Client: Which surface of the target does this nanobody cover? The target is a diadenosine tetraphosphate (Ap4A) HIT family hydrolase from Actinomycetes.

Target sequence: MRYPKAVTSRPTPHSGCLFCRPDDPESNEVLVEGDLVYVRRDNYPAAKGHVEVVPLRHVESYFDLTPEEAAETHELVKKARRMLDEEFHPDGYTIGINEGRAAGRTVDHVHIHLIPRYTGDVADPRGGVRHVLPGTDPDRWGA

Starting nanobody: EVQLVESGGGVVQPGGSLRLSCVASRITYRLVAMAWYRQTPGNQRDWLATILLSGRTRYADSVKGRFTVSRDNAKNTVYLQMNSLRPEDTALYYCRDRLGNYWGQGTLVTVSS

Computed backbone of the complex, before any changes:
Amino acid sequence: MRYPKAVTSRPTPHSGCLFCRPDDPESNEVLVEGDLVYVRRDNYPAAKGHVEVVPLRHVESYFDLTPEEAAETHELVKKARRMLDEEFHPDGYTIGINEGRAAGRTVDHVHIHLIPRYTGDVADPRGGVRHVLPGTDPDRWGA
Amino acid sequence: EVQLVESGGGVVQPGGSLRLSCVASRITYRLVAMAWYRQTPGNQRDWLATILLSGRTRYADSVKGRFTVSRDNAKNTVYLQMNSLRPEDTALYYCRDRLGNYWGQGTLVTVSS
Repeated sequence: MRYPKAVTSRPTPHSGCLFCRPDDPESNEVLVEGDLVYVRRDNYPAAKGHVEVVPLRHVESYFDLTPEEAAETHELVKKARRMLDEEFHPDGYTIGINEGRAAGRTVDHVHIHLIPRYTGDVADPRGGVRHVLPGTDPDRWGA
Repeated sequence: EVQLVESGGGVVQPGGSLRLSCVASRITYRLVAMAWYRQTPGNQRDWLATILLSGRTRYADSVKGRFTVSRDNAKNTVYLQMNSLRPEDTALYYCRDRLGNYWGQGTLVTVSS
């Protein structure tokens, strides 16, 4: 790790990885820093309050998180949700991970999206995450 | 509707010191990440320092060792202590709530001989 002297357990950053550089002020706006995981503002938010929960270690797959990283990830998702509730009062959340390039990941470092949702932000929100693929028809579910 | 109000700016000679304050009002949540920026005419705002709720701080290289950010959570106030001021520190200084993306109106610091 080539950031200023911080926790000695910090892993070495990968070249060009945005998420390995918490507190790079032009590109990585940290909100909360835990022991193994942090919360940042999304640079291109899909909605007001869109944040990401990100491990400090450069790890590519969600399934390679250590048990301690996974536990703190869950705790920080809950903390971020409480912060967002207090500030923005969203009506719901979309929570997700783009695992692999086929799922649209462009940065090979685990990041969990926490996207606040507001009533009316889309005409028909039914289907939720299914809309990452074309052809979702929620009207068929009511039959 | 959070309001951020900076104060403490003024005219000071090179080598002098100033302490800026940023008071947040109408807060319904905790200020988890606060930052200071400065801006000169015709330029983008430059990040200077960040302080997290935990007390953890980070500084731009241009001010490290001269500026210190601190916070008083009971008063919803963030401070920027500026020492060894230089003419190039002349700018409009802003505080920012990162979570809510609120900005104050700024306080002017002029460092002149």

Consultant: A largely acidic patch with a hydrophobic portion. Numbering each chain sequentially, without an antibody scheme, it includes the target's loop residues Asp23 and Pro25, a stretch from Glu29 to Glu33 that runs into a strand, Arg41, and a helical face from Met83 to Phe88. All structures and binding effects here are computed rather than measured, and may be mistaken.

Client: Is T28D/R98K likely to strengthen binding?

Consultant: No, it probably weakens it. In CDR3, lysine keeps Arg98's contact with target Glu29 and its hydrogen bond to the Val30 backbone, but the backbone bond to target Arg41 disappears. Binder positions 28 and 29 also lose touch with target Glu86. Either mutation could be responsible.

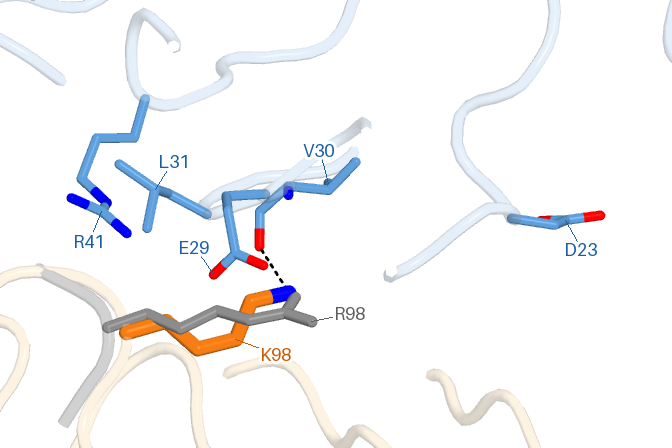
R98K, with the old side chain gray, the new one orange, and target residues including Glu29, Val30 and Arg41 blue. In every panel, a dashed line is a polar contact in that particular model; only those that persist from model to model count as bonds in the text.

Client: Predict the consequence of R98H for target engagement.

Consultant: Probably much weaker engagement, with no reliable binding pose. Histidine is shorter and mostly uncharged, so it presumably cannot reproduce arginine's reach to target Glu29 and Val30.

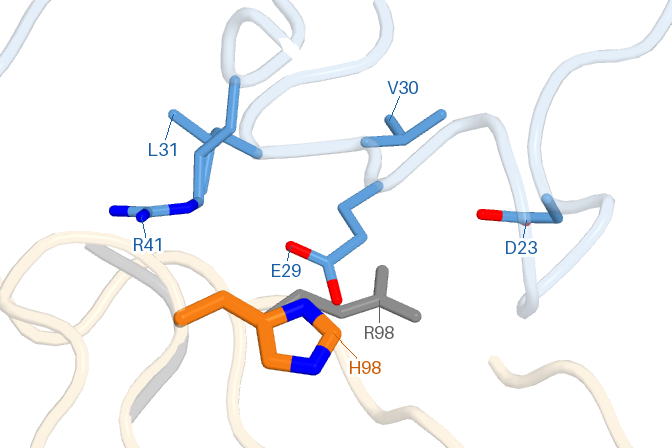
R98H laid onto the earlier pose, near target Glu29, Val30 and Arg41.

Client: Is the L52W/G100R mutant an upgrade or a downgrade?

Consultant: A large predicted downgrade, leaving the nanobody's placement uncertain. Leu52 in CDR2 rests against target Val30 and Glu33, while Gly100 in CDR3 grazes target Glu87 and Phe88. Added bulk at either site might crowd the interface.

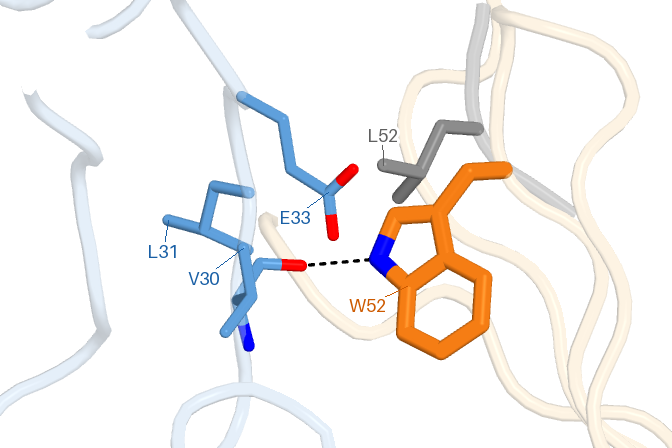
L52W beside target Val30, Leu31 and Glu33.

Client: Determine whether binding rises after R96A.

Consultant: No, it is predicted to fall sharply, and no dependable complex emerges. Binder Arg96 forms a salt bridge with target Glu29, though it lies near the target's positive Arg41. Alanine removes both interactions, and relieving the repulsion apparently does not repay the lost bond.

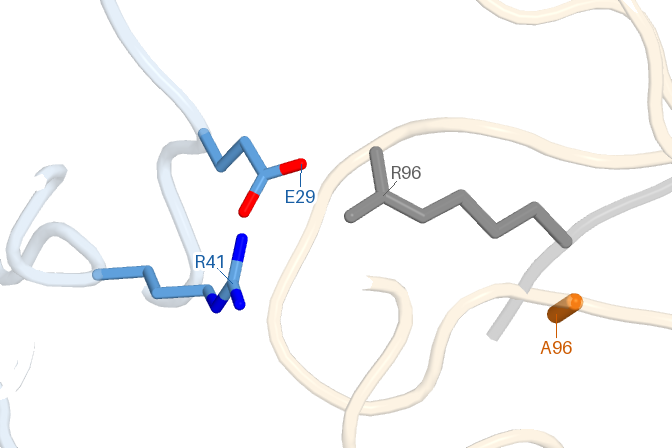
R96A with target Glu29 and Arg41.

Client: Does L52F make this a better or a worse binder?

Consultant: A far worse one in the predictions, without a settled pose. This time position 52 changes alone, suggesting that a rigid aromatic ring fits poorly where leucine meets target Val30 and Glu33.

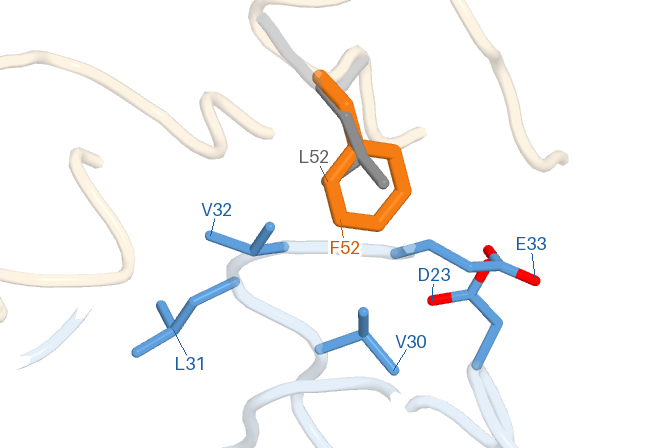
L52F laid onto the earlier pose, along target Val30 to Glu33.

Client: Is R96M likely to strengthen binding?

Consultant: No, it probably weakens it greatly, and the docking becomes unreliable. Methionine retains much of arginine's length but cannot form the salt bridge to target Glu29, so length alone seems insufficient.

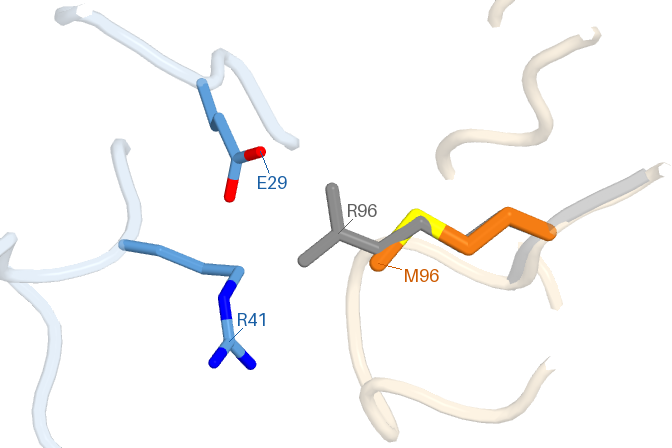
R96M laid onto the earlier pose, near target Glu29 and Arg41.

Client: What should V32S/L99P do to target engagement?

Consultant: Probably weaken it severely, with no convincing pose. Binder Val32 touches target Met83, and binder Leu99 nestles among target Leu31, Met83, Glu87 and Phe88. Both mutations reduce hydrophobic surface, and proline may also distort CDR3. Their effects cannot be separated.

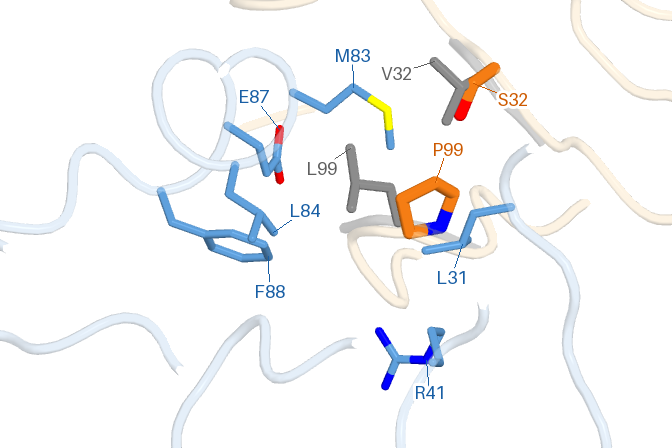
V32S/L99P laid onto the earlier pose, near target Leu31, Met83, Glu87 and Phe88.

Client: For binding, is R58Y an upgrade or a downgrade?

Consultant: A predicted upgrade, and this mutant becomes the working design. Arg58 in CDR2 forms salt bridges with target Asp23 and Glu33. Tyrosine still lies against Asp23 and hydrogen-bonds to Glu33, while binder Tyr29 loses target Glu86. These contacts do not readily explain the gain, though a neutral ring may be more comfortable near target Arg10.

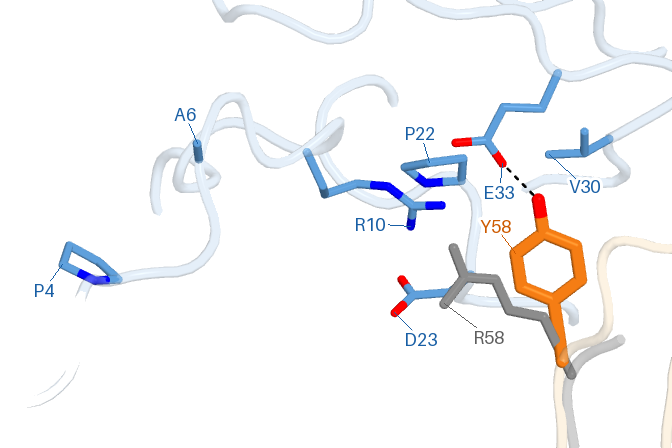
R58Y among target Arg10, Pro22, Asp23 and Glu33.

Client: Does binding rise after adding Y29L/G100E?

Consultant: No, it is expected to fall steeply, with no trustworthy placement. Leucine replaces the CDR1 ring that leans on target Glu87, and the new glutamate would sit near that same acidic residue. Charge repulsion is plausible, but either mutation could contribute.

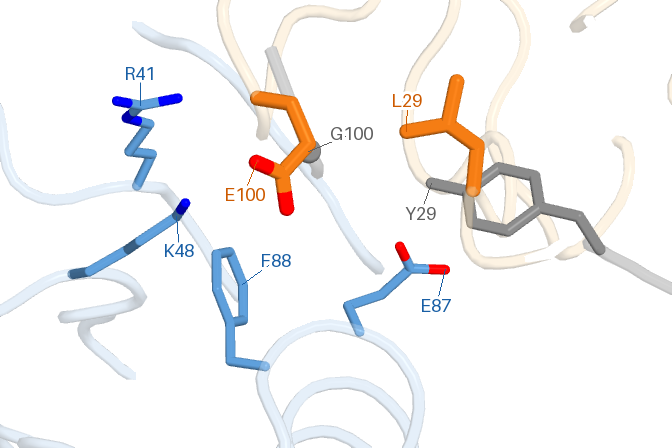
Y29L/G100E with target Arg41, Lys48, Glu87 and Phe88.

Client: Assess whether Y29N/R96Y makes a better or a worse binder.

Consultant: A better binder, as modelled, so both mutations join R58Y in the working design. Binder Asn29 hydrogen-bonds to target Glu87, where tyrosine simply rested. Binder Tyr96 gives up the salt bridge to target Glu29 but replaces like-charge proximity to Arg41 with a hydrogen bond. Elsewhere, binder Arg98 gains contact with target Leu31, and binder Tyr102 loses its bond to Glu87. The credit belongs to the pair.

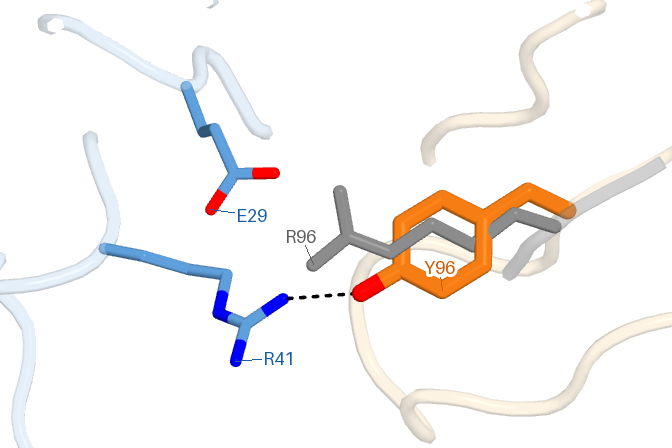
R96Y beside target Glu29 and Arg41.

Client: Is R56K/R98L likely to strengthen binding?

Consultant: No, it probably weakens it greatly, and the nanobody shifts on the target. Binder Lys56 keeps the salt bridge to target Glu33 but loses arginine's close packing. Binder Leu98 still touches target Glu29 and bonds through its backbone to Arg41, yet forfeits the Glu29 salt bridge, the Val30 backbone bond and the Leu31 contact. Those losses plausibly contribute, since leucine's side chain offers neither charge nor hydrogen bonds.

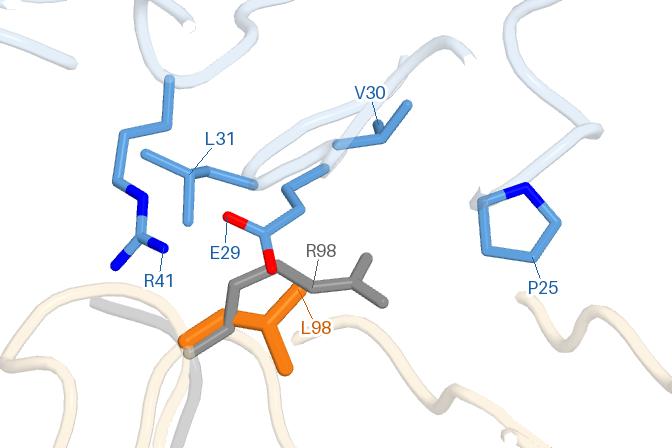
R98L near target Glu29, Val30, Leu31 and Arg41.

Client: Predict the consequence of L52W alone for engagement.

Consultant: Probably much weaker engagement, without a credible pose. In the working design, Leu52 fits against target Val30, Leu31, Val32 and Glu33. Tryptophan, like phenylalanine, seems too bulky for that space.

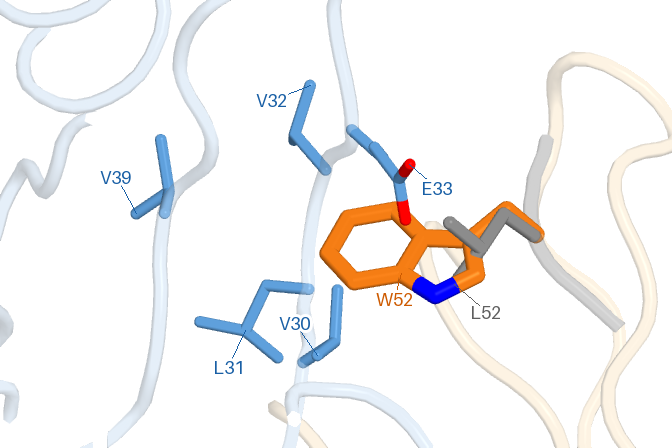
L52W laid onto the earlier pose, near target Val30 to Glu33 and Val39.

Client: Is Y58R/L99F an upgrade or a downgrade?

Consultant: A large predicted downgrade. Binder Arg58 regains its salt bridge to target Glu33 but sits near the like-charged Arg10. Binder Phe99 keeps leucine's partners and adds target Leu84. Meanwhile, binder Tyr102 recovers its bond to target Glu87, and binder Leu52 loses target Val30 and Leu31. The ring may disturb the fit, but this mutant also undoes a favorable mutation, so phenylalanine's own effect is unclear.

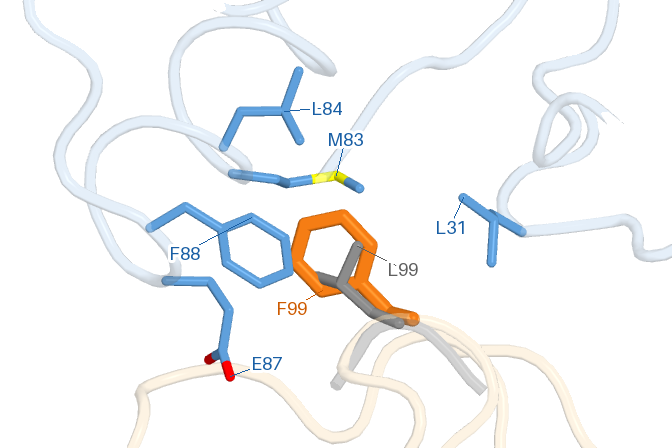
L99F among target Leu31, Met83, Leu84, Glu87 and Phe88.

Client: Determine whether binding rises after S54K/L99N.

Consultant: No, computed binding falls sharply, and the pose is unresolved. Binder Ser54 has no consistent partner, whereas Leu99 contacts target Leu31, Met83 and Glu87. Putting a polar amide on that mostly greasy patch is the likelier cause, although the lysine is not ruled out.

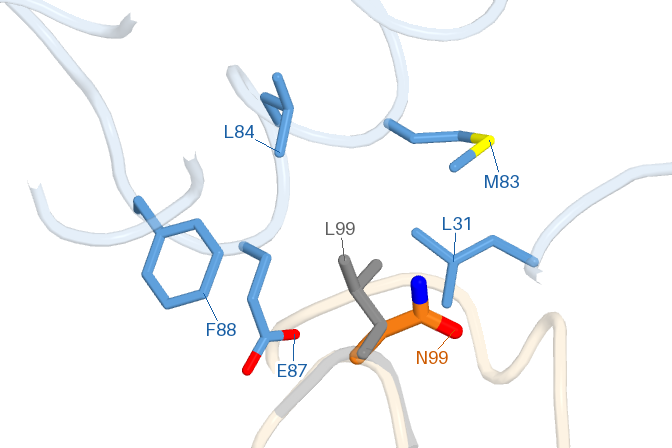
L99N laid onto the earlier pose, near target Leu31, Met83 and Glu87.

Client: Would Y96H give a better or a worse binder?

Consultant: A worse one, by prediction. Binder Tyr96 hydrogen-bonds to target Arg41, while histidine only brushes Arg41 and Glu29, perhaps because it is too short. Binder Arg98 also loses target Leu31.

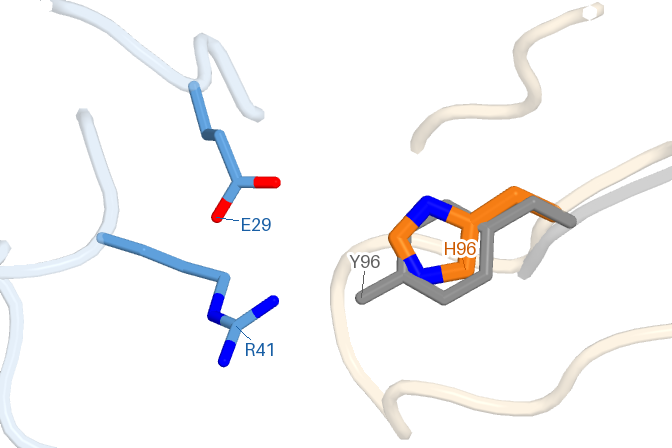
Y96H with target Glu29 and Arg41.

Client: Is L52I likely to strengthen binding?

Consultant: No, it probably weakens it. Isoleucine keeps target Leu31, Val32 and Glu33 but loses Val30, and binder Asn29 loses its hydrogen bond to target Glu87. Even at equal size, branching closer to the backbone appears to fit less well.

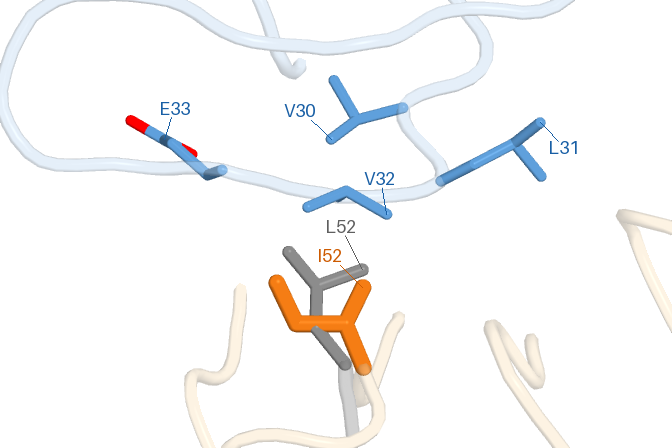
L52I along target Val30, Leu31, Val32 and Glu33.

Client: Which design comes out best overall?

Consultant: Y29N/R58Y/R96Y, which is predicted to bind far better than the starting nanobody and has a confidently modelled interface.

Final sequence: EVQLVESGGGVVQPGGSLRLSCVASRITNRLVAMAWYRQTPGNQRDWLATILLSGRTYYADSVKGRFTVSRDNAKNTVYLQMNSLRPEDTALYYCYDRLGNYWGQGTLVTVSS

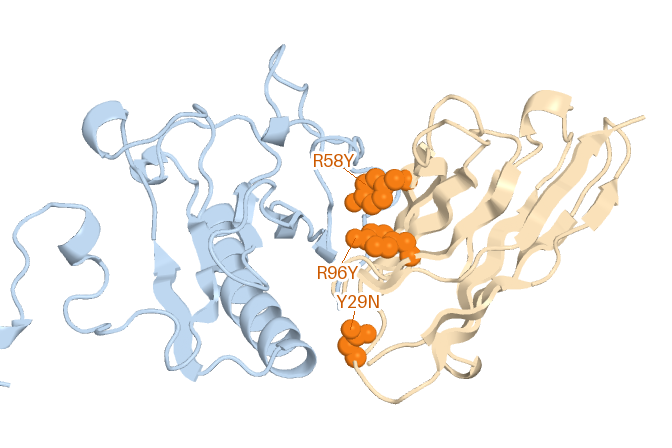
The final complex, with the target pale blue, the binder pale orange, and the Y29N/R58Y/R96Y side chains as orange spheres.

Client: What does this target want from a binder?

Consultant: The predictions favor two leucine anchors: binder Leu52 along target Val30 to Glu33, and binder Leu99 against target Leu31 and Met83. They also favor keeping binder Arg98, which reaches target Glu29 and the Val30 backbone. Binder Arg56 pairs with target Glu33, though its contribution is never isolated.

Despite the acidic surface, positive charge is not preferred everywhere. Near the target's Arg10 and Arg41, the predictions favor neutral, hydrogen-bonding tyrosines at binder positions 58 and 96, the latter together with Asn29 facing target Glu87.

On the binder, they argue against aromatic rings or isoleucine at 52, side chains at 96 that bond to neither target Glu29 nor Arg41, and replacing Arg98. Less certainly, because the evidence comes from paired mutations, they disfavor proline, asparagine or phenylalanine at 99 and large charged residues in place of Gly100.